Minibinder design against a DUF86 domain-containing protein

The helical site on this DUF86 domain-containing protein from Chloroflexota posed a mixed chemical problem: its nonpolar side chains lay among arginines, whose charges are costly to bury without a partner. The binder was a 94-residue minibinder. All structures and binding outcomes here were predicted by computation, and none was measured in an assay.

Target sequence: MGEGVKALDAGYLELIKRLVDRLERLSADSTYAHHASGLRGSLLRNIGHIEAGIEVNTTELDQLVEYGFEILRQAAREIGAKR

Starting binder: DRVLDPNEQVLIAADATEALARAAKGRGDVEEAIRIARERLERVKRHVADEPEAQEYVRAIEELLSSPDRSPSQLRRLELIFLLLAHAIIEASQ

Predicted complex (target, then binder):
């Protein structure tokens, strides 16, 4: 009772969507633009499969998400240090 | 406490993530990473009170920090949300 939507899965999917949004904003100003573009495409395909109820390779998805974390961290430190 | 410019705010939020990332991989002290995350959040959050998206991330980080869950998955969620916070600060400062 009171369970509602599975918060863990829904919360993770929302975080992945926010990651995609931030990677899109990087593309114009970052040395990571090439990496961000390909990664965004892969993440969006996985989001689409999850929302359609299609199985995804969770190991691959976790690796893509980790790569996105690294891009965001590198970009933020570059901006914070040099702007 | 001194006013932090946006670049300082970004570095403070991003700095929290290195300790979290190491701890999530079993290469760092989990309690130290959490202590750093709390300290960094407190310094940054007073500068983003009027930024709705940044405040959303602040509240999410506070919720995760209040939980006793220190699994690699939770440390990764903390790391990601700190990065989202850093980028929300970048966007707000432009």

At the start, binder helix 4 lay across target L15, F69 and L72, helix 1 ran past target A76, R77 and G80, and glutamates on helix 3 paired with target R18 and R22. Each variant was made from the incumbent, the best design up to that point. Substituted positions always belong to the binder.

1. The variant with E to Q at position 18 and L to M at position 83 was predicted to have much lower affinity. Binder Q18 lost the packing and salt bridge with target R77, while M83 kept target L72 and R73 but left F69. Flexible methionine may have fitted that patch less well than leucine, though the two substitutions were not separated.

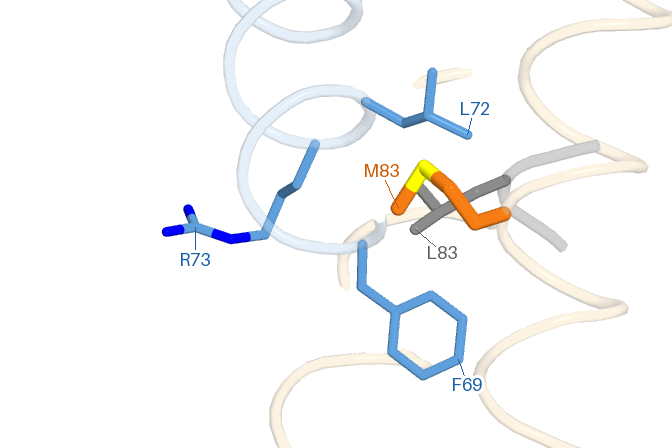
L to M at position 83 beside target F69, L72 and R73, with the old side chain gray, the new one orange and target residues blue. Dashes in these pictures mark polar contacts in a single prediction; some don't hold up in repeat predictions, and the text doesn't count them.

2. All told, the variant with E to I at position 18, R to I at position 77 and L to F at position 83 was computed to bind far more weakly. It could not be placed reliably on the target, so no new contacts explained the result. An aromatic ring might have been too bulky where leucine had met target F69, L72 and R73.

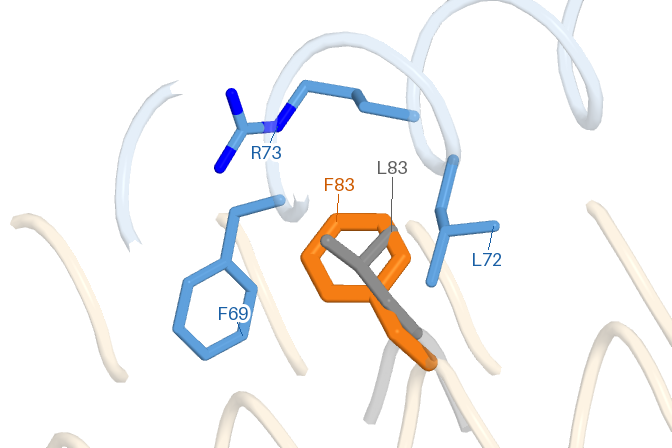
L to F at position 83, with target F69, L72 and R73.

3. Changing V to I at position 10, L to I at position 83 and E to D at position 91 helped predicted binding. The larger binder I10 reached target G80 as well as A76. Binder I83 retained target F69, L72 and R73, and the shorter D91 still paired with target R22 and R25. Binder L84 also gained target F69, although binder E79 lost its salt bridge to target R73. Closer nonpolar packing plausibly contributed, and the substitutions were carried forward together as the new incumbent.

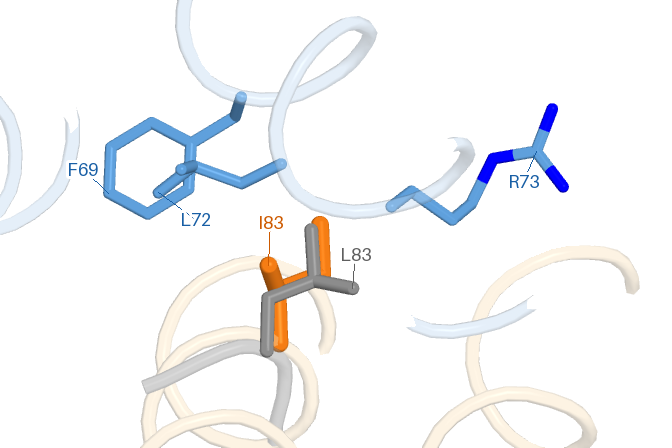
L to I at position 83, with target F69, L72 and R73.

4. L to M at position 11, K to L at position 25 and D to A at position 91 left the modelled binder less potent than the incumbent. Binder M11 kept leucine's contacts with target R77 and G80. However, L25 gave up the salt bridge to target E66, and A91 those to target R22 and R25. Removing an acidic partner from these arginines was a likely cost.

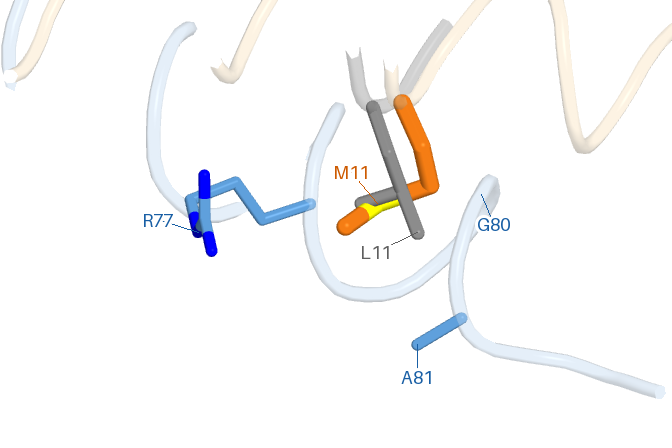
L to M at position 11, with target R77, G80 and A81.

5. S to F at position 73 and R to H at position 77 made predicted binding weaker. On helix 4, binder F73 found no lasting partner, like the serine before it. Binder H77 exchanged a salt bridge with target D9 for packing against target L15, which may have been a poor trade.

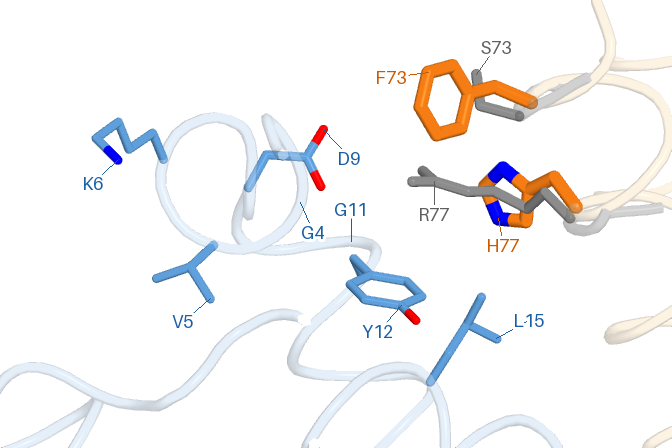
R to H at position 77 and S to F at position 73, with target D9, G11, Y12 and L15.

6. E to D at position 18, K to R at position 25 and A to L at position 88 rendered the binder less potent in the prediction. Binder D18 paired with target R77 as well as R73, and L88 settled against target R22, but binder R25 only grazed target E66, which lysine had bridged. Binder E53 also lost its salt bridge to target R22, and binder L11 came off target R77. These losses apparently outweighed the gains.

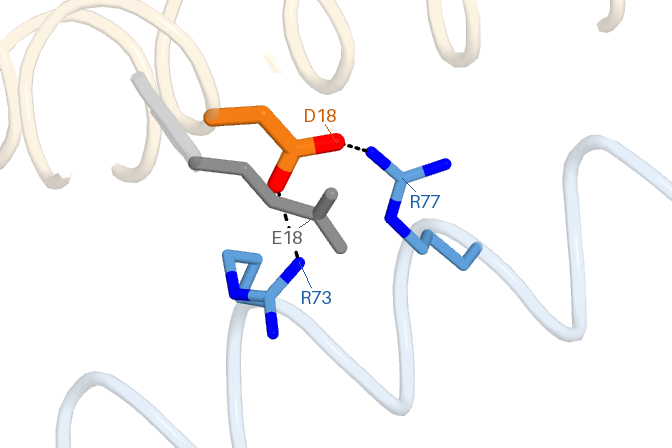
E to D at position 18, with target R73 and R77.

7. The variant with I to R at position 10 and I to F at position 90 was predicted to lose a great deal of affinity. Binder R10 hydrogen-bonded to the backbone of target A76 instead of packing over A76 and G80. Binder F90 kept target I79 but lost A76, and binder N7 and L11 shed contacts too. The small target residues here seemed to suit compact aliphatic partners.

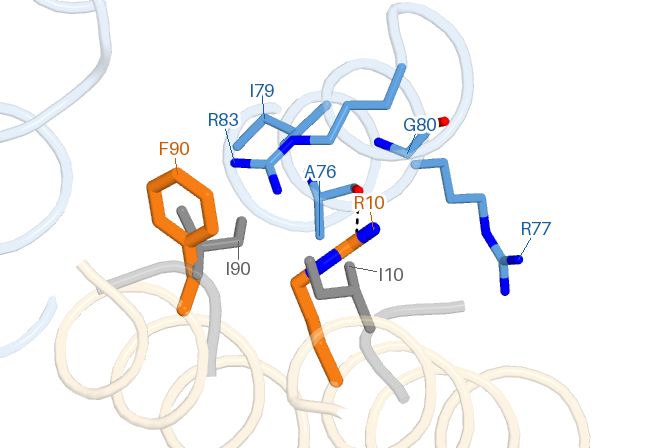
I to R at position 10 and I to F at position 90, with target A76, I79 and G80.

8. Overall, the variant with D to Q at position 15, E to Y at position 18 and H to Q at position 87 was computed to bind far more weakly. Binder Q15 lost the salt bridge to target R77, and Y18 replaced a charge pair with hydrogen bonds and packing at target R73 and R77. Binder Q87 kept the hydrogen bond to the backbone of target L72 but left target A76. Either neutralizing both acids or losing the histidine ring could have mattered.

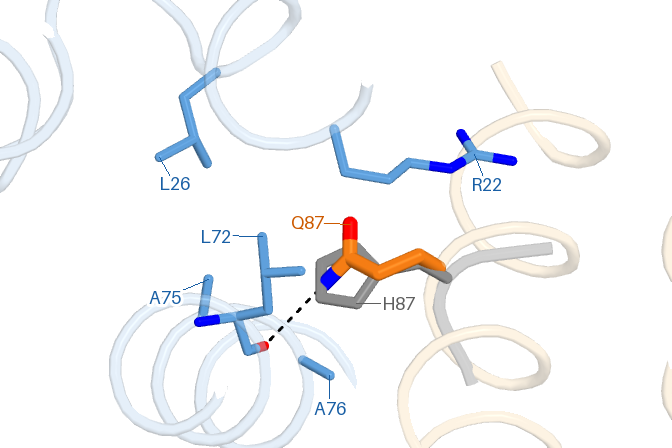
H to Q at position 87, with target R22, L72 and A76.

9. Changing P to S at position 72, L to F at position 80 and A to Y at position 88 was about neutral for predicted binding. Binder F80 added target V65 to L15 and F69, suggesting room for a ring. Binder S72 stayed clear of the target, and Y88, like alanine, only brushed target R22. Packing lost by binder Y57 and H87 may have offset any gain, and the incumbent stayed.

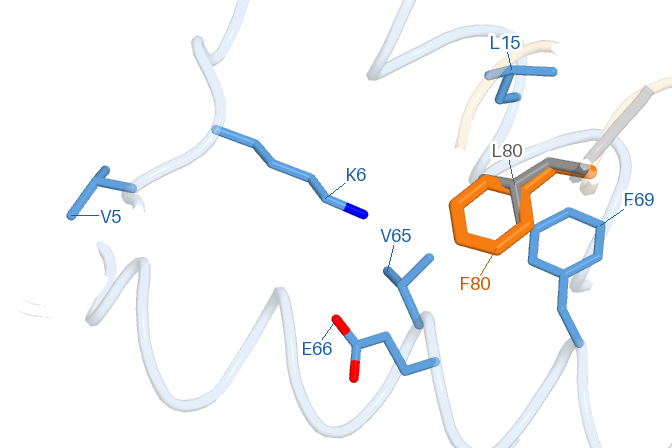
L to F at position 80, with target L15, V65 and F69.

10. L to N at position 11, D to M at position 15 and Y to W at position 57 gave a binder expected to be less potent than the incumbent. Binder N11 retained target G80 but not R77, and M15 lost the salt bridge to that arginine. Binder W57 lay against target R18 without tyrosine's hydrogen bond. Short, polar asparagine probably covered the aliphatic stem of target R77 less well than leucine, though its share of the loss was unknown.

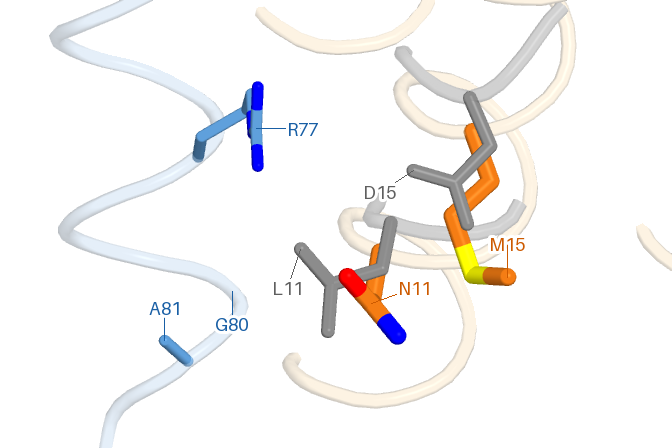
L to N at position 11 and D to M at position 15, with target R77, G80 and A81.

11. I to E at position 10, R to H at position 77 and L to F at position 80 made computed binding weaker. The binder shifted on the target, its E10 scarcely reached target A76 and G80, and its N7 and L11 lost contacts. Binder H77 gave up the salt bridge to target D9, while F80 added target E66 to L15 and F69. A carboxylate was probably a poor match for the alanine and glycine surface.

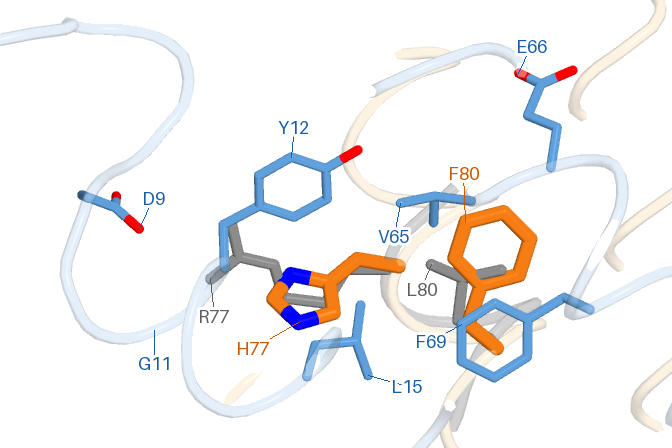
L to F at position 80 and R to H at position 77, with target D9, L15, E66 and F69.

12. T to E at position 17, S to L at position 73 and H to L at position 87 rendered the modelled binder far less potent. Binder E17 gained salt bridges to target R73 and R77, and L73 reached target G11 and Y12. Binder L87 preserved histidine's packing but could not hydrogen-bond to the backbone of target L72, and binder E53 and E56 parted from target R22 and R18. The new contacts apparently could not replace these polar links.

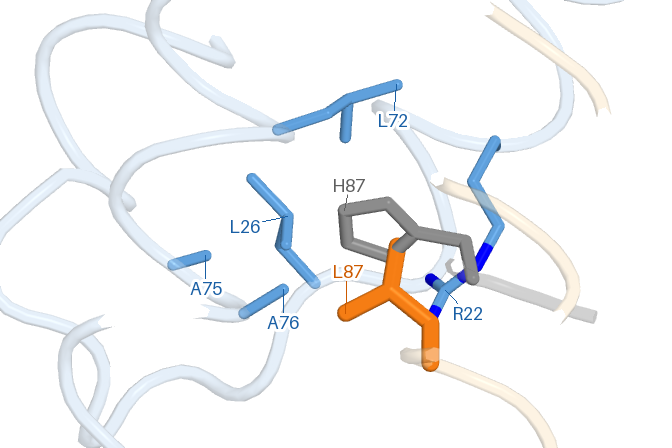
H to L at position 87, with target R22, L72 and A76.

13. The variant with I to L at position 83 and H to Y at position 87 was predicted to have lower affinity. Binder L83 kept the same partners, while Y87 added target L26 and a hydrogen bond to the backbone of target A76. Elsewhere, binder E56 and Y57 lost contacts with target R18, and binder L84 left target F69. The larger ring may have disturbed the wider fit despite its local gains.

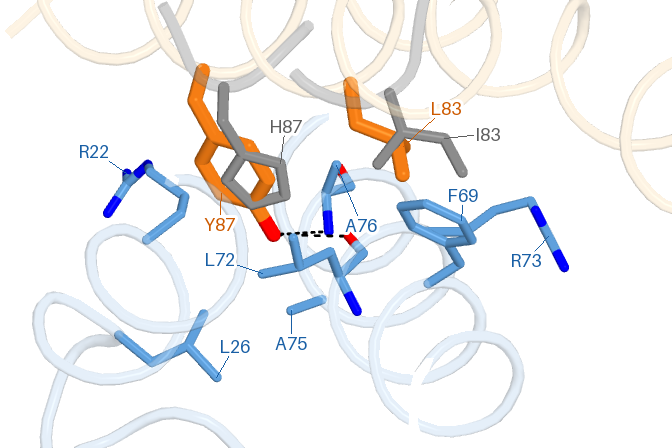
H to Y at position 87 and I to L at position 83, with target L26, F69, L72 and A76.

14. On balance, the variant with I to L at position 83 and L to F at position 85 was computed to bind much like the incumbent, and was not kept. Binder L83 again met target F69, L72 and R73, and position 85 remained off the interface. Helix 3 lost polar contacts while helix 1 gained contacts with target R73. Leucine thus appeared acceptable at position 83, pointing to tyrosine as the likelier cost in variant 13.

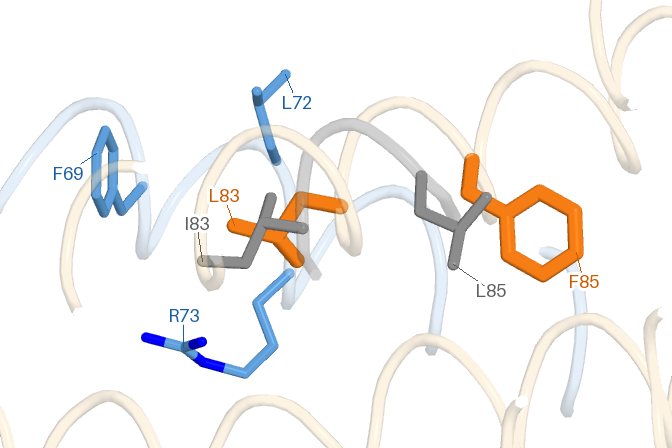
I to L at position 83 and L to F at position 85, with target F69, L72 and R73.

15. Changing A to V at position 14 and L to Y at position 80 helped predicted binding. Binder V14 rested on target R77, which alanine had hardly reached, and Y80 spanned target V65 as well as L15 and F69. Binder R76 gained a salt bridge to target E66, although binder D15 lost its own to target R77 and binder E56 approached the like-charged target E14. Fuller packing plausibly outweighed these costs. Neither substitution was tested alone, and both entered the new incumbent.

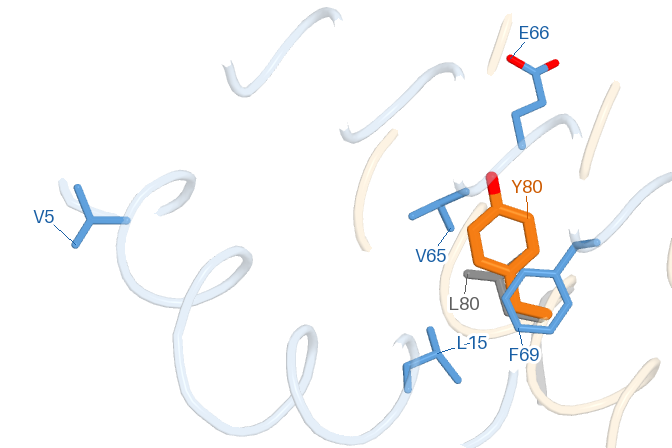
L to Y at position 80, with target L15, V65, E66 and F69.

16. E to K at position 18, D to A at position 69 and S to N at position 73 left the modelled binder about as potent as the incumbent, which stayed. Binder K18 lost the salt bridge to target R77, binder A69 sat in a loop without target contact, and N73 just skimmed target V5. Tolerance of a charge reversal suggested that this salt bridge contributed little here.

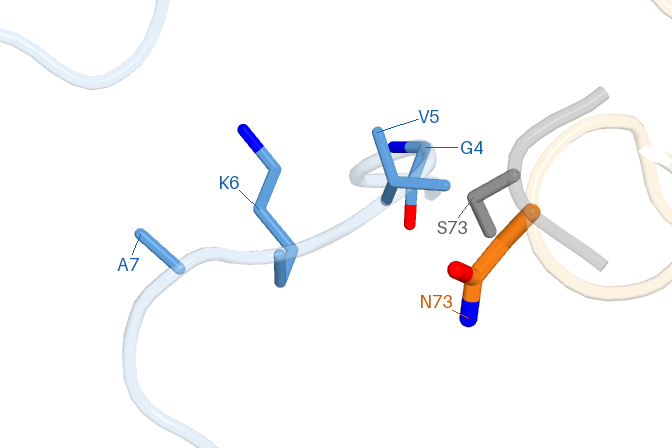
S to N at position 73, with target G4, V5, K6 and A7.

17. E to Q at position 18 and K to M at position 25 made little difference to predicted binding, and were not kept. The salt bridges to target R77 and E66 both disappeared without replacement. Such pairs can add little because their charges are also well solvated by water. The result cast suspicion on M83 in variant 1, although the surrounding sequence had since changed.

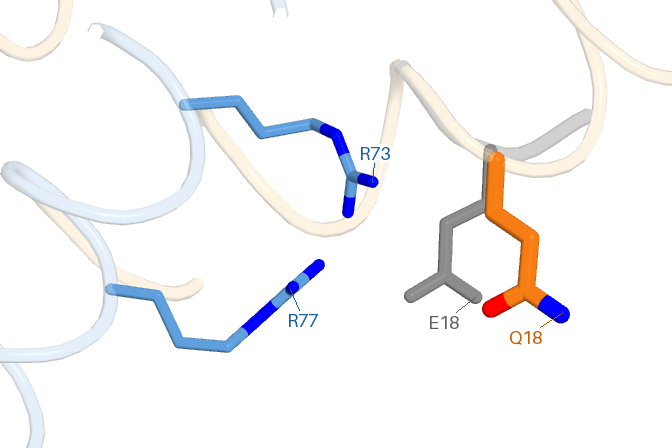
E to Q at position 18, with target R73 and R77.

The best design overall was variant 15, predicted to bind more strongly than the start. It carried V to I at position 10, A to V at position 14, L to Y at position 80, L to I at position 83 and E to D at position 91.

Final binder: DRVLDPNEQILIAVDATEALARAAKGRGDVEEAIRIARERLERVKRHVADEPEAQEYVRAIEELLSSPDRSPSQLRRLEYIFILLAHAIIDASQ

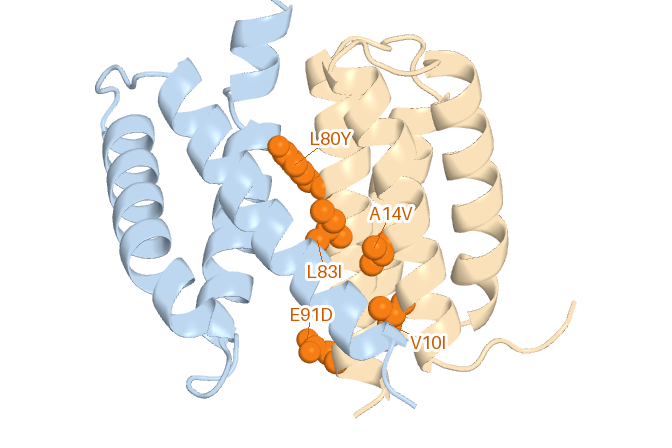
The final complex, with the target pale blue, the binder pale orange and side chains that differ from the start as orange spheres.

The predictions favored a binder that covered this target's nonpolar surface and arginine stems with well-fitted side chains, although substitutions came in groups and each preference remained an inference. On helix 1, that meant aliphatic I10, L11 and V14 over target A76, R77 and G80. On helix 4, it meant tyrosine at position 80 across target L15, V65 and F69, isoleucine or leucine at 83, and the original L84 and I90. Histidine at 87 combined packing with a hydrogen bond to the target backbone, and an acid at 91 met target R22 and R25. Binder E53, E56 and Y57 supplied polar partners for target R22 and R18, whereas the salt bridges from positions 18 and 25 appeared dispensable in the final design.

The predictions disfavored variants with a charge at position 10, methionine or phenylalanine at 83, glutamine, leucine or tyrosine at 87, phenylalanine at 90 or alanine at 91, and every variant in which binder L11 was seen to come away from target R77.